The binder covers a surface of a methyltransferase built around an exposed β-strand, together with a neighboring strand, a short stretch of helix and the surrounding loops. This surface offers backbone groups for hydrogen bonding, a patch of hydrophobic side chains and flanking arginines. The binder is a nanobody (VHH), and each mutant is made from and compared with the best design so far, the incumbent. All structures and binding effects are computed rather than measured, and they may be mistaken.

Target sequence: MIARQISFLEEDIRGSKRTQGGRTSSNLVVSAYVGTNDEVFPKILELHVPERALVADVTYGKGVFWKRVPKGKYNLIASDIASGVDCRNLPYRSESIDCVVLDPPYMEGFYRKSASQKAGSGTYSSFRDHYSNGSEKSQGPKWQAAVLHFYIQAGKEAHRVLKDNGVLIVKCQDAVSANRQHLTHIQIVFEYQKMGFYAKDLFVLVRRNRPAVSRIKKQVHARKNHSYFLVFVRVPANKTLQSMRS

Starting nanobody: QVQLQESGGGLVQPGSSLRLSCAASGFTFKDYFMHWVRQAPGKGPEWVSIILNNGDPLNYATSVKGRFSISRDNPSKTLYLQMNSLRPEDSAVYYCARSVFYDENSSDPEEQFDYRGQGTQVTVSS

Computed backbone of the complex, before any changes:
């Protein structure tokens, strides 16, 4: 069989290559990347968020996601806990925002004390101080429940401030703690669908550098070398989740 | 050419009210966040307030909260600042400014502006 077999076979090959190398190969956005957040995040915005949209990044930090986003492409409000804006109680009017970006740090084996936040020298440092007062190797269900609870509370506020069909971009990672698997990204999808979100897209970001392996007598789980961007759309009040398309 | 022209300043007594206006031209006004900033003699600029491009006021400096009200009219490309219960410490040159970015952590909000007007003088004295 020669590679130039019938036109149907060539159309199948060409159709597949069209999505990768055809009409817009330089603009193709795929669902898995090896790299960094700032390499992928602009592509997610281009695919899902209109230019000039009002975007609230409620966990902005040092703005590393935005490093490669052209200034002025979106109208960006940046906040985080260091500025006194808790993403679980946002100061924005209901149904006023086009896109919310949510990336709280994953805090495996960690619990949060709510009252001892300090003004920090930087967003990541202040965020850890707010959510990690008391470094502790207590890992397990109560830590994961606290992480999931945080995402649920922040998701409810994101839902409130977003317009109908507004976009929520969530950064998260799964964890293994005390030899127990926690599939956080799956739990977020389930809880957010209950709130009235349509899970529109999922991106996998694989780190270039492997974590150092230490203190493992026998490996019983794969080491986590990837994280997720989850893209949700607020389901309009006059629609159902099952009626959502694209 | 981007232009921002402030007006409505003047000399008033303590407790008085003033309404400042900022007329915008040379750009698509509704695509920008708008700010008021003031500068008293011998002091650095002090951020006063921000309003989103959708018309929602977002934030005020603690020194003016409850007394000042920011608003905008996108069809007429005009920004407003209603200043009530004026105090001598409100005396300053007031500027409007535009941006496409707002960081609530920034201690120097002027780094966020890509254009600022020439200002209007407000003097509050007995």
């Amino acid at each position: 069989m020669i590679a130039r077999q019938i036109s149907f076979l060539e159309e199948d090959i060409r159709g597949s290559k069209r999505t990768q190398g055809g009409r817009t190969s330089s603009n193709l956005v795929v669902s898995a990347y090896v790299g960094t957040n700032d390499e992928v995040f602009p592509k997610i915005l281009e695919l899902h968020v209109p230019e000039r949209a009002l975007v609230a990044d409620v966990t902005y930090g040092k703005g590393v996601f935005w490093k490669r986003v052209p200034k002025g492409k979106y109208n960006l409000i940046a906040s985080d806990i260091a500025s006194g804006v808790d993403c679980r109680n946002l100061p924005y009017r209901s149904e006023s925002i086009d896109c919310v970006v949510l990336d709280p740090p994953y805090m495996e084996g960690f619990y949060r004390k709510s009252a001892s936040q300090k003004a920090g020298s930087g967003t990541y440092s202040s965020f850890r101080d707010h959510y990690s007062n008391g470094s502790e190797k207590s890992q397990g269900p109560k830590w994961q429940a606290a992480v999931l609870h945080f995402y649920i509370q922040a998701g409810k506020e994101a839902h409130r401030v977003l317009k109908d069909n507004g976009v929520l971009i969530v950064k998260c990672q799964d964890a293994v703690s005390a030899n127990r698997q926690h599939l956080t990204h799956i739990q977020i999808v389930f809880e957010y669908q209950k709130m009235g979100f349509y899970a529109k897209d999922l991106f996998v970001l694989v780190r270039r550098n492997r974590p150092a392996v230490s203190r493992i007598k026998k490996q019983v789980h794969a080491r986590k070398n990837h994280s997720y961007f989850l893209v949700f759309v607020r389901v309009p009040a006059n629609k159902t989740l099952q009626s959502m398309r694209s | 050419q981007v232009q921002l022209q402030e007006s409505g300043g003047g000399l008033v007594q303590p407790g008085s009210s003033l309404r400042l206006s900022c007329a915008a031209s040379g750009f698509t006004f509704k695509d920008y966040f708008m700010h008021w900033v003031r500068q008293a003699p011998g002091k650095g600029p002090e951020w006063v307030s921000i309003i989103l491009n959708n018309g929602d006021p977002l934030n005020y400096a603690t020194s003016v909260k409850g007394r000042f009200s920011i608003s905008r009219d996108n069809p007429s490309k005009t920004l407003y600042l209603q200043m009530n219960s004026l105090r001598p410490e409100d005396s300053a040159v007031y500027y409007c400014a535009r941006s496409v970015f707002y960081d609530e952590n920034s201690s120097d909000p002027e780094e966020q502006f890509d254009y600022r007007g020439q200002g209007t003088q407000v003097t509050v004295s007995s």

Numbering is sequential along each chain and follows no antibody scheme. In the starting model, the binder's CDR3 runs along the exposed strand, with V100, Y102 and E104 making backbone hydrogen bonds to the segment spanning target L76 to A78. CDR1 and CDR2 add side-chain contacts.

The first mutant carries V100->T in CDR3, where the valine rests against target G72 and pairs its backbone with that of target L76. The swap is predicted to be strongly advantageous, and the mutant becomes the incumbent. T100 makes the same contacts as the valine, so these do not explain the gain. Threonine keeps the β-branched shape while replacing a methyl group with a hydroxyl, which may suit a partly solvated position beside a target loop.

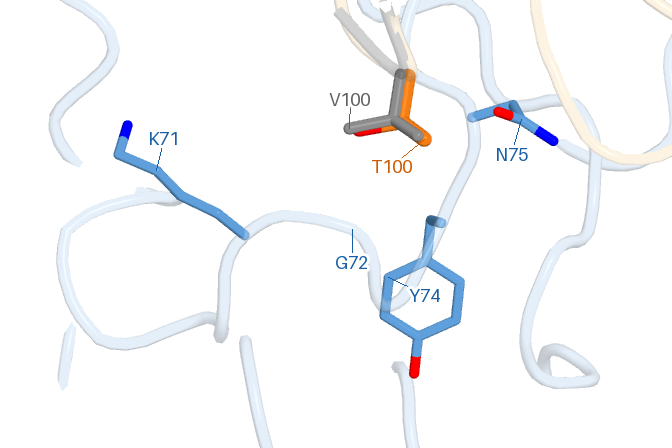
V100->T near target K71, G72, Y74 and N75, with the old side chain in gray, the new one in orange and target residues in blue. Each close-up shows one of several predicted models, with close polar atoms joined by dashes; the text counts only contacts that most of the models share.

In CDR1, D31->Y replaces an aspartate that lies against target R52, forms a salt bridge with it and makes a backbone hydrogen bond to target N75. The mutant ranks about level with the incumbent, which is retained. Y31 loses the salt bridge but preserves the packing and the hydrogen bond. The charge pair may be worth little, as is common near solvent, or the aromatic ring may compensate by lying against the arginine.

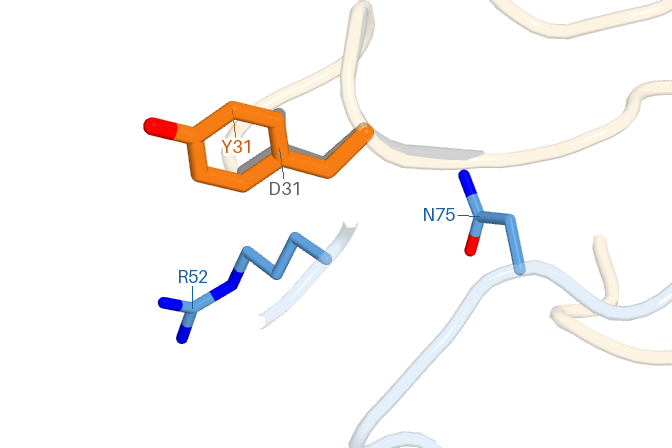
D31->Y beside target R52 and N75.

The swap L52->V shortens a CDR2 side chain that contacts target I77. The modelled interaction gets weaker, and L52 stays. V52 still reaches I77, and binder L58 now touches that residue as well. Leucine's extra length probably allows a closer fit against the isoleucine, which the added contact from L58 does not replace.

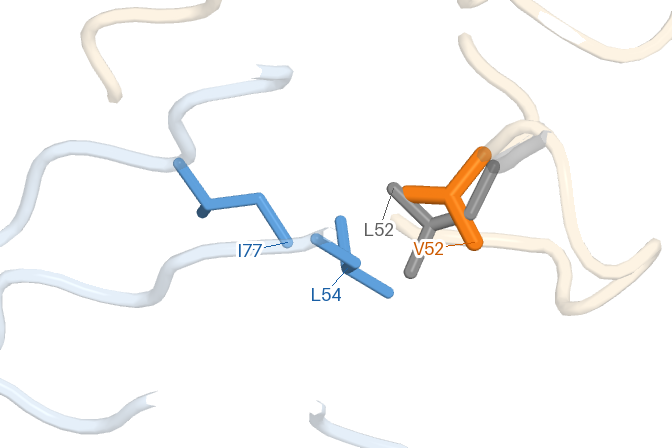
L52->V with target L54 and I77.

Binder F33, in CDR1, lies across target L54, N75, L76 and I77, and F33->T exchanges its ring for a small polar side chain. This mutant scores far below the incumbent and is set aside. It cannot be placed on the target with confidence, so its contacts are unknown. A likely explanation is that threonine is too small to cover the hydrophobic patch formed by L54 and I77.

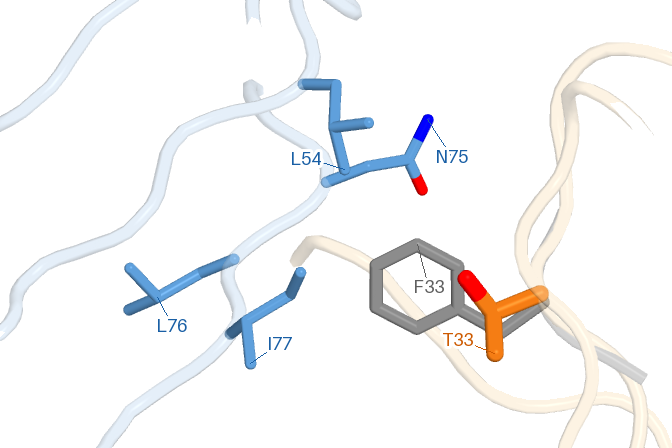
F33->T superimposed on the earlier design's pose, with target L54, N75, L76 and I77.

In CDR3, F101->V removes a ring that touches target Y60, L76 and A78. The swap is predicted to be tolerated, with no clear gain, and the incumbent keeps F101. V101 contacts only L76. Elsewhere, binder D31 gains a backbone hydrogen bond to target R52, and binder E104 loses a hydrogen bond to target Y92. The ring's contacts with Y60 and A78 appear dispensable, although the other adjustments could mask a small cost.

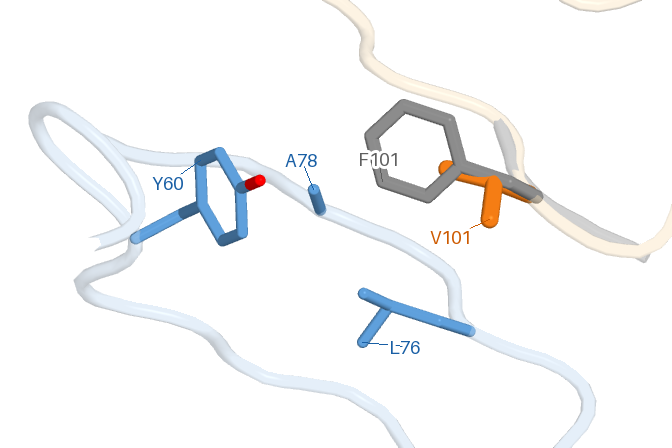
F101->V alongside target Y60, L76 and A78.

The swap N105->D puts a negative charge on a CDR3 residue that sits against target S83 in the incumbent. Computed binding goes down sharply, and the asparagine is kept. No reliable pose emerges for the mutant, but the starting model suggests a reason, since there N105 forms hydrogen bonds with target D80 and the backbone of S83. Aspartate has nearly the same shape, yet it lacks the amide's hydrogen-bond donor and would probably be repelled by D80.

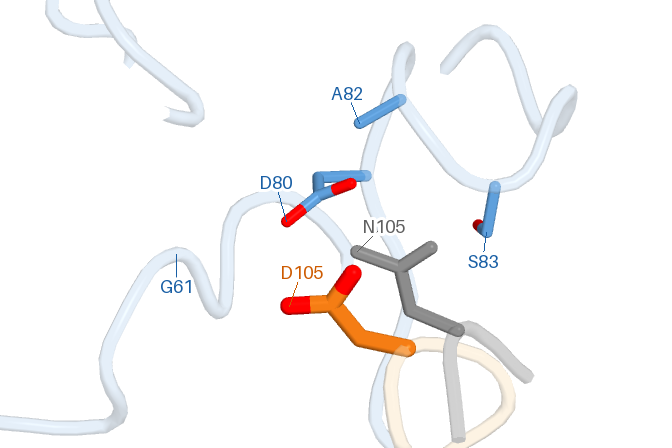
N105->D overlaid on the earlier design's pose, with target G61, D80, A82 and S83.

At the adjacent binder position, E104->F replaces a glutamate that touches target S79, hydrogen-bonds to target Y92 and pairs its backbone with target A78. The mutant ranks far better and becomes the incumbent, now carrying V100->T + E104->F. F104 keeps the backbone pairing and the S79 contact, gives up the bond to Y92, and adds packing against target I77 and V85. The gain plausibly comes from burying nonpolar surface that the glutamate leaves uncovered. Removing a negative charge from the vicinity of target D80 may also help.

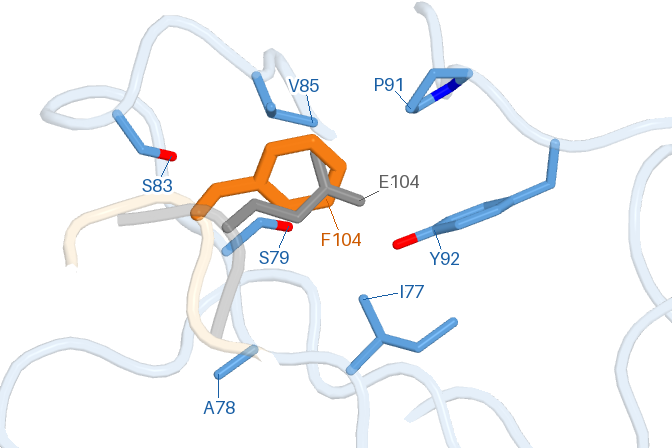
E104->F among target I77, A78, S79, S83, V85, P91 and Y92.

Farther along CDR3, F113->Y adds a hydroxyl to a residue with no persistent target contact. Computed binding is essentially unchanged, and the swap is not carried forward. Y113 also makes no lasting contact, so the hydroxyl presumably has no partner on the target.

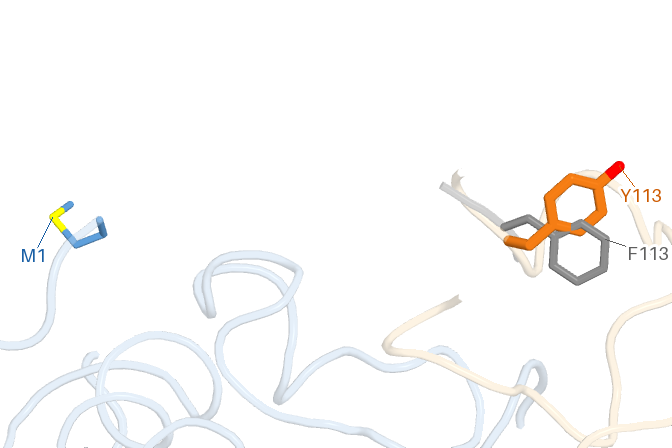
F113->Y with target M1.

The swap F113->W places a larger ring at the same position, where the phenylalanine does not steadily engage the target. This mutant scores about the same as the incumbent, which again stands. Tryptophan establishes no stable contact either. The position seems to accept different aromatic residues because it lies outside the main interface.

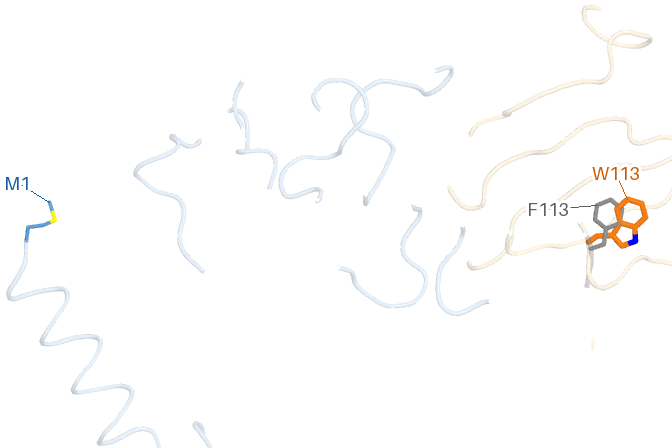
F113->W with target M1.

Back in CDR1, F33->D substitutes a short acidic side chain for the ring resting on target L54, N75, L76 and I77. The swap is predicted to be severely damaging and is dropped. The mutant's placement is too uncertain to assign contacts. Aspartate would probably leave the hydrophobic patch uncovered, and its charge would be costly to bury there.

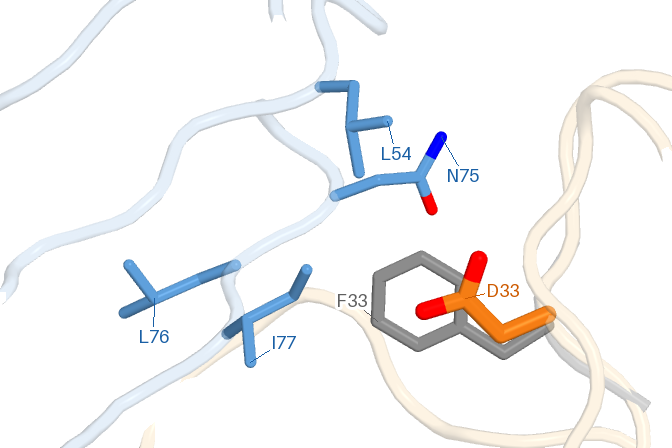
F33->D superimposed on the earlier design's pose, with target L54, N75, L76 and I77.

D31->Y is next made in the background containing F104. Here binder D31 touches target R52 and makes its backbone hydrogen bond to target N75, but shows no salt bridge. The swap is again predicted to be tolerated without benefit, and D31 remains. Y31 reproduces both contacts. The agreement between backgrounds suggests that a negative charge is not needed here.

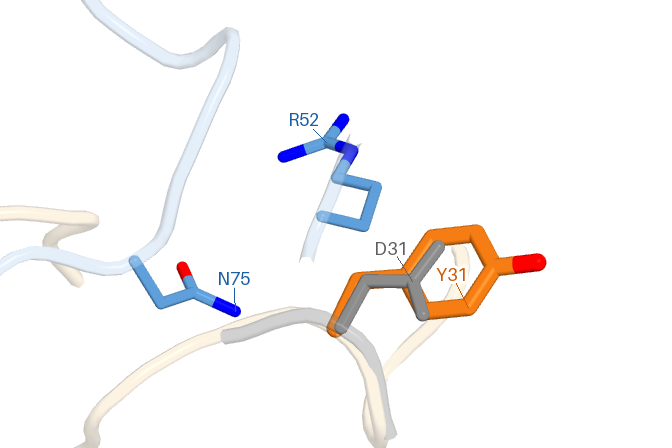
D31->Y beside target R52 and N75.

The swap F33->Y adds a hydroxyl to the binder ring that covers target L54, N75, L76 and I77. The modelled interaction gets much weaker, and the incumbent is unchanged. Y33 retains that packing and adds hydrogen bonds to the backbone of N75 and L76. Binder L58 gains contact with I77, while binder N54 loses its hydrogen bond to the backbone of target S96. These contacts alone do not account for so large a loss. The new bonds may fail to repay the cost of stripping water from the hydroxyl, and making room for it may displace CDR2.

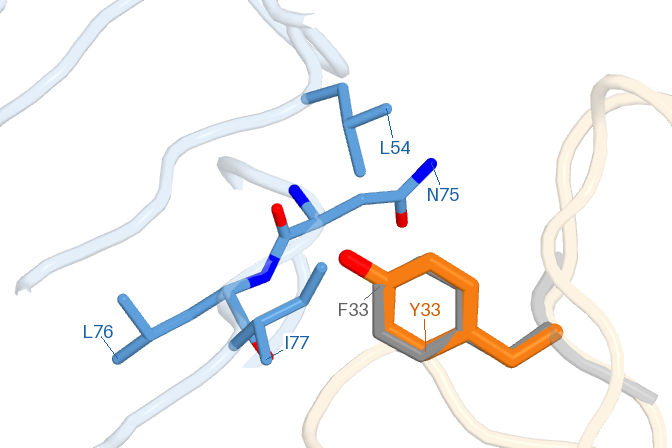
F33->Y against target L54, N75, L76 and I77.

In CDR2, D56->W replaces an aspartate that lies against target R93 and forms a salt bridge with it. The mutant ranks worse, so D56 stays. W56 still touches the arginine but cannot pair with its charge, and packing alone apparently does not make up the difference.

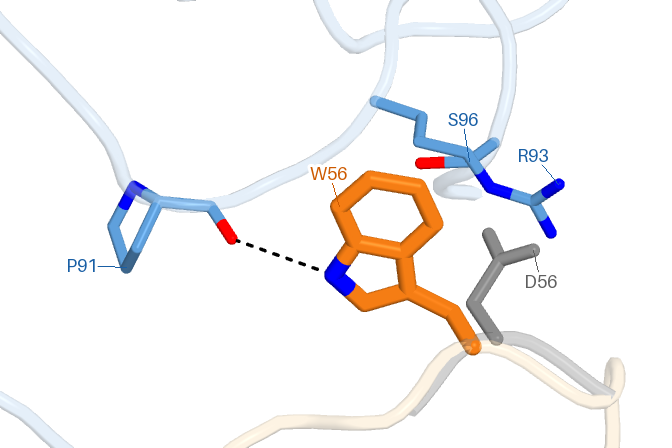
D56->W near target P91, R93 and S96.

F33->H puts a smaller, more polar ring where the binder's phenylalanine meets target L54, N75, L76 and I77. Computed binding goes down, and the incumbent stands. H33 reaches only N75 and I77, while binder L58 and Y102 pick up contacts with I77. Histidine probably preserves part of the ring packing, which would explain the milder loss than with the other swaps at this position.

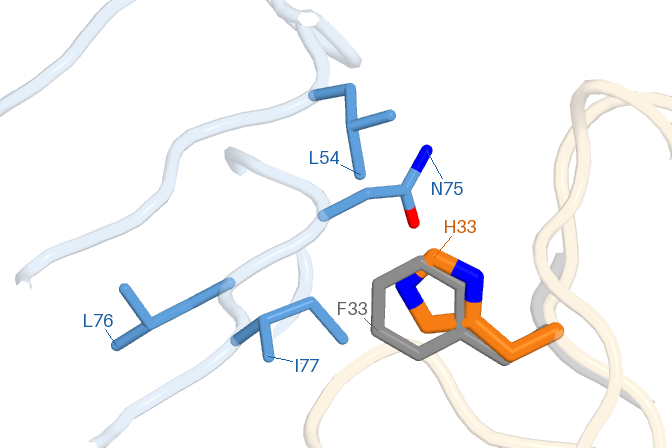
F33->H with target L54, N75, L76 and I77.

The best design overall carries V100->T + E104->F. It ranks far better than the starting nanobody, and its interface is predicted with confidence.

Final nanobody: QVQLQESGGGLVQPGSSLRLSCAASGFTFKDYFMHWVRQAPGKGPEWVSIILNNGDPLNYATSVKGRFSISRDNPSKTLYLQMNSLRPEDSAVYYCARSTFYDFNSSDPEEQFDYRGQGTQVTVSS

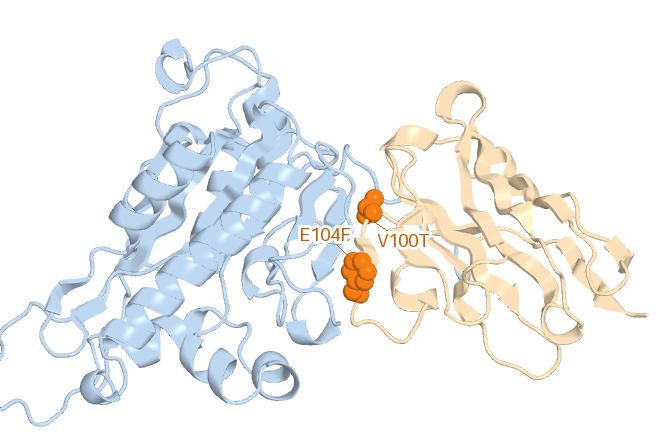
The final complex, with the target in pale blue, the binder in pale orange and the side chains from V100->T + E104->F as orange spheres.

Against this target, the predictions favor a CDR3 whose backbone at positions 100, 102 and 104 pairs with target L76 and A78. They prefer threonine to valine at binder position 100, a phenylalanine at 104 to cover target I77 and V85, and a neutral amide at 105 beside target D80. Binder position 33 does best with phenylalanine over target L54 and I77, supported in CDR2 by leucine at 52 and an acid at 56 facing target R93. Binder positions 31, 101 and 113 tolerate the swaps tried, without gain. The changes to avoid are a small, charged or more polar residue at 33, even tyrosine, a shorter side chain at 52, loss of the charge at 56, and a negative charge at 105.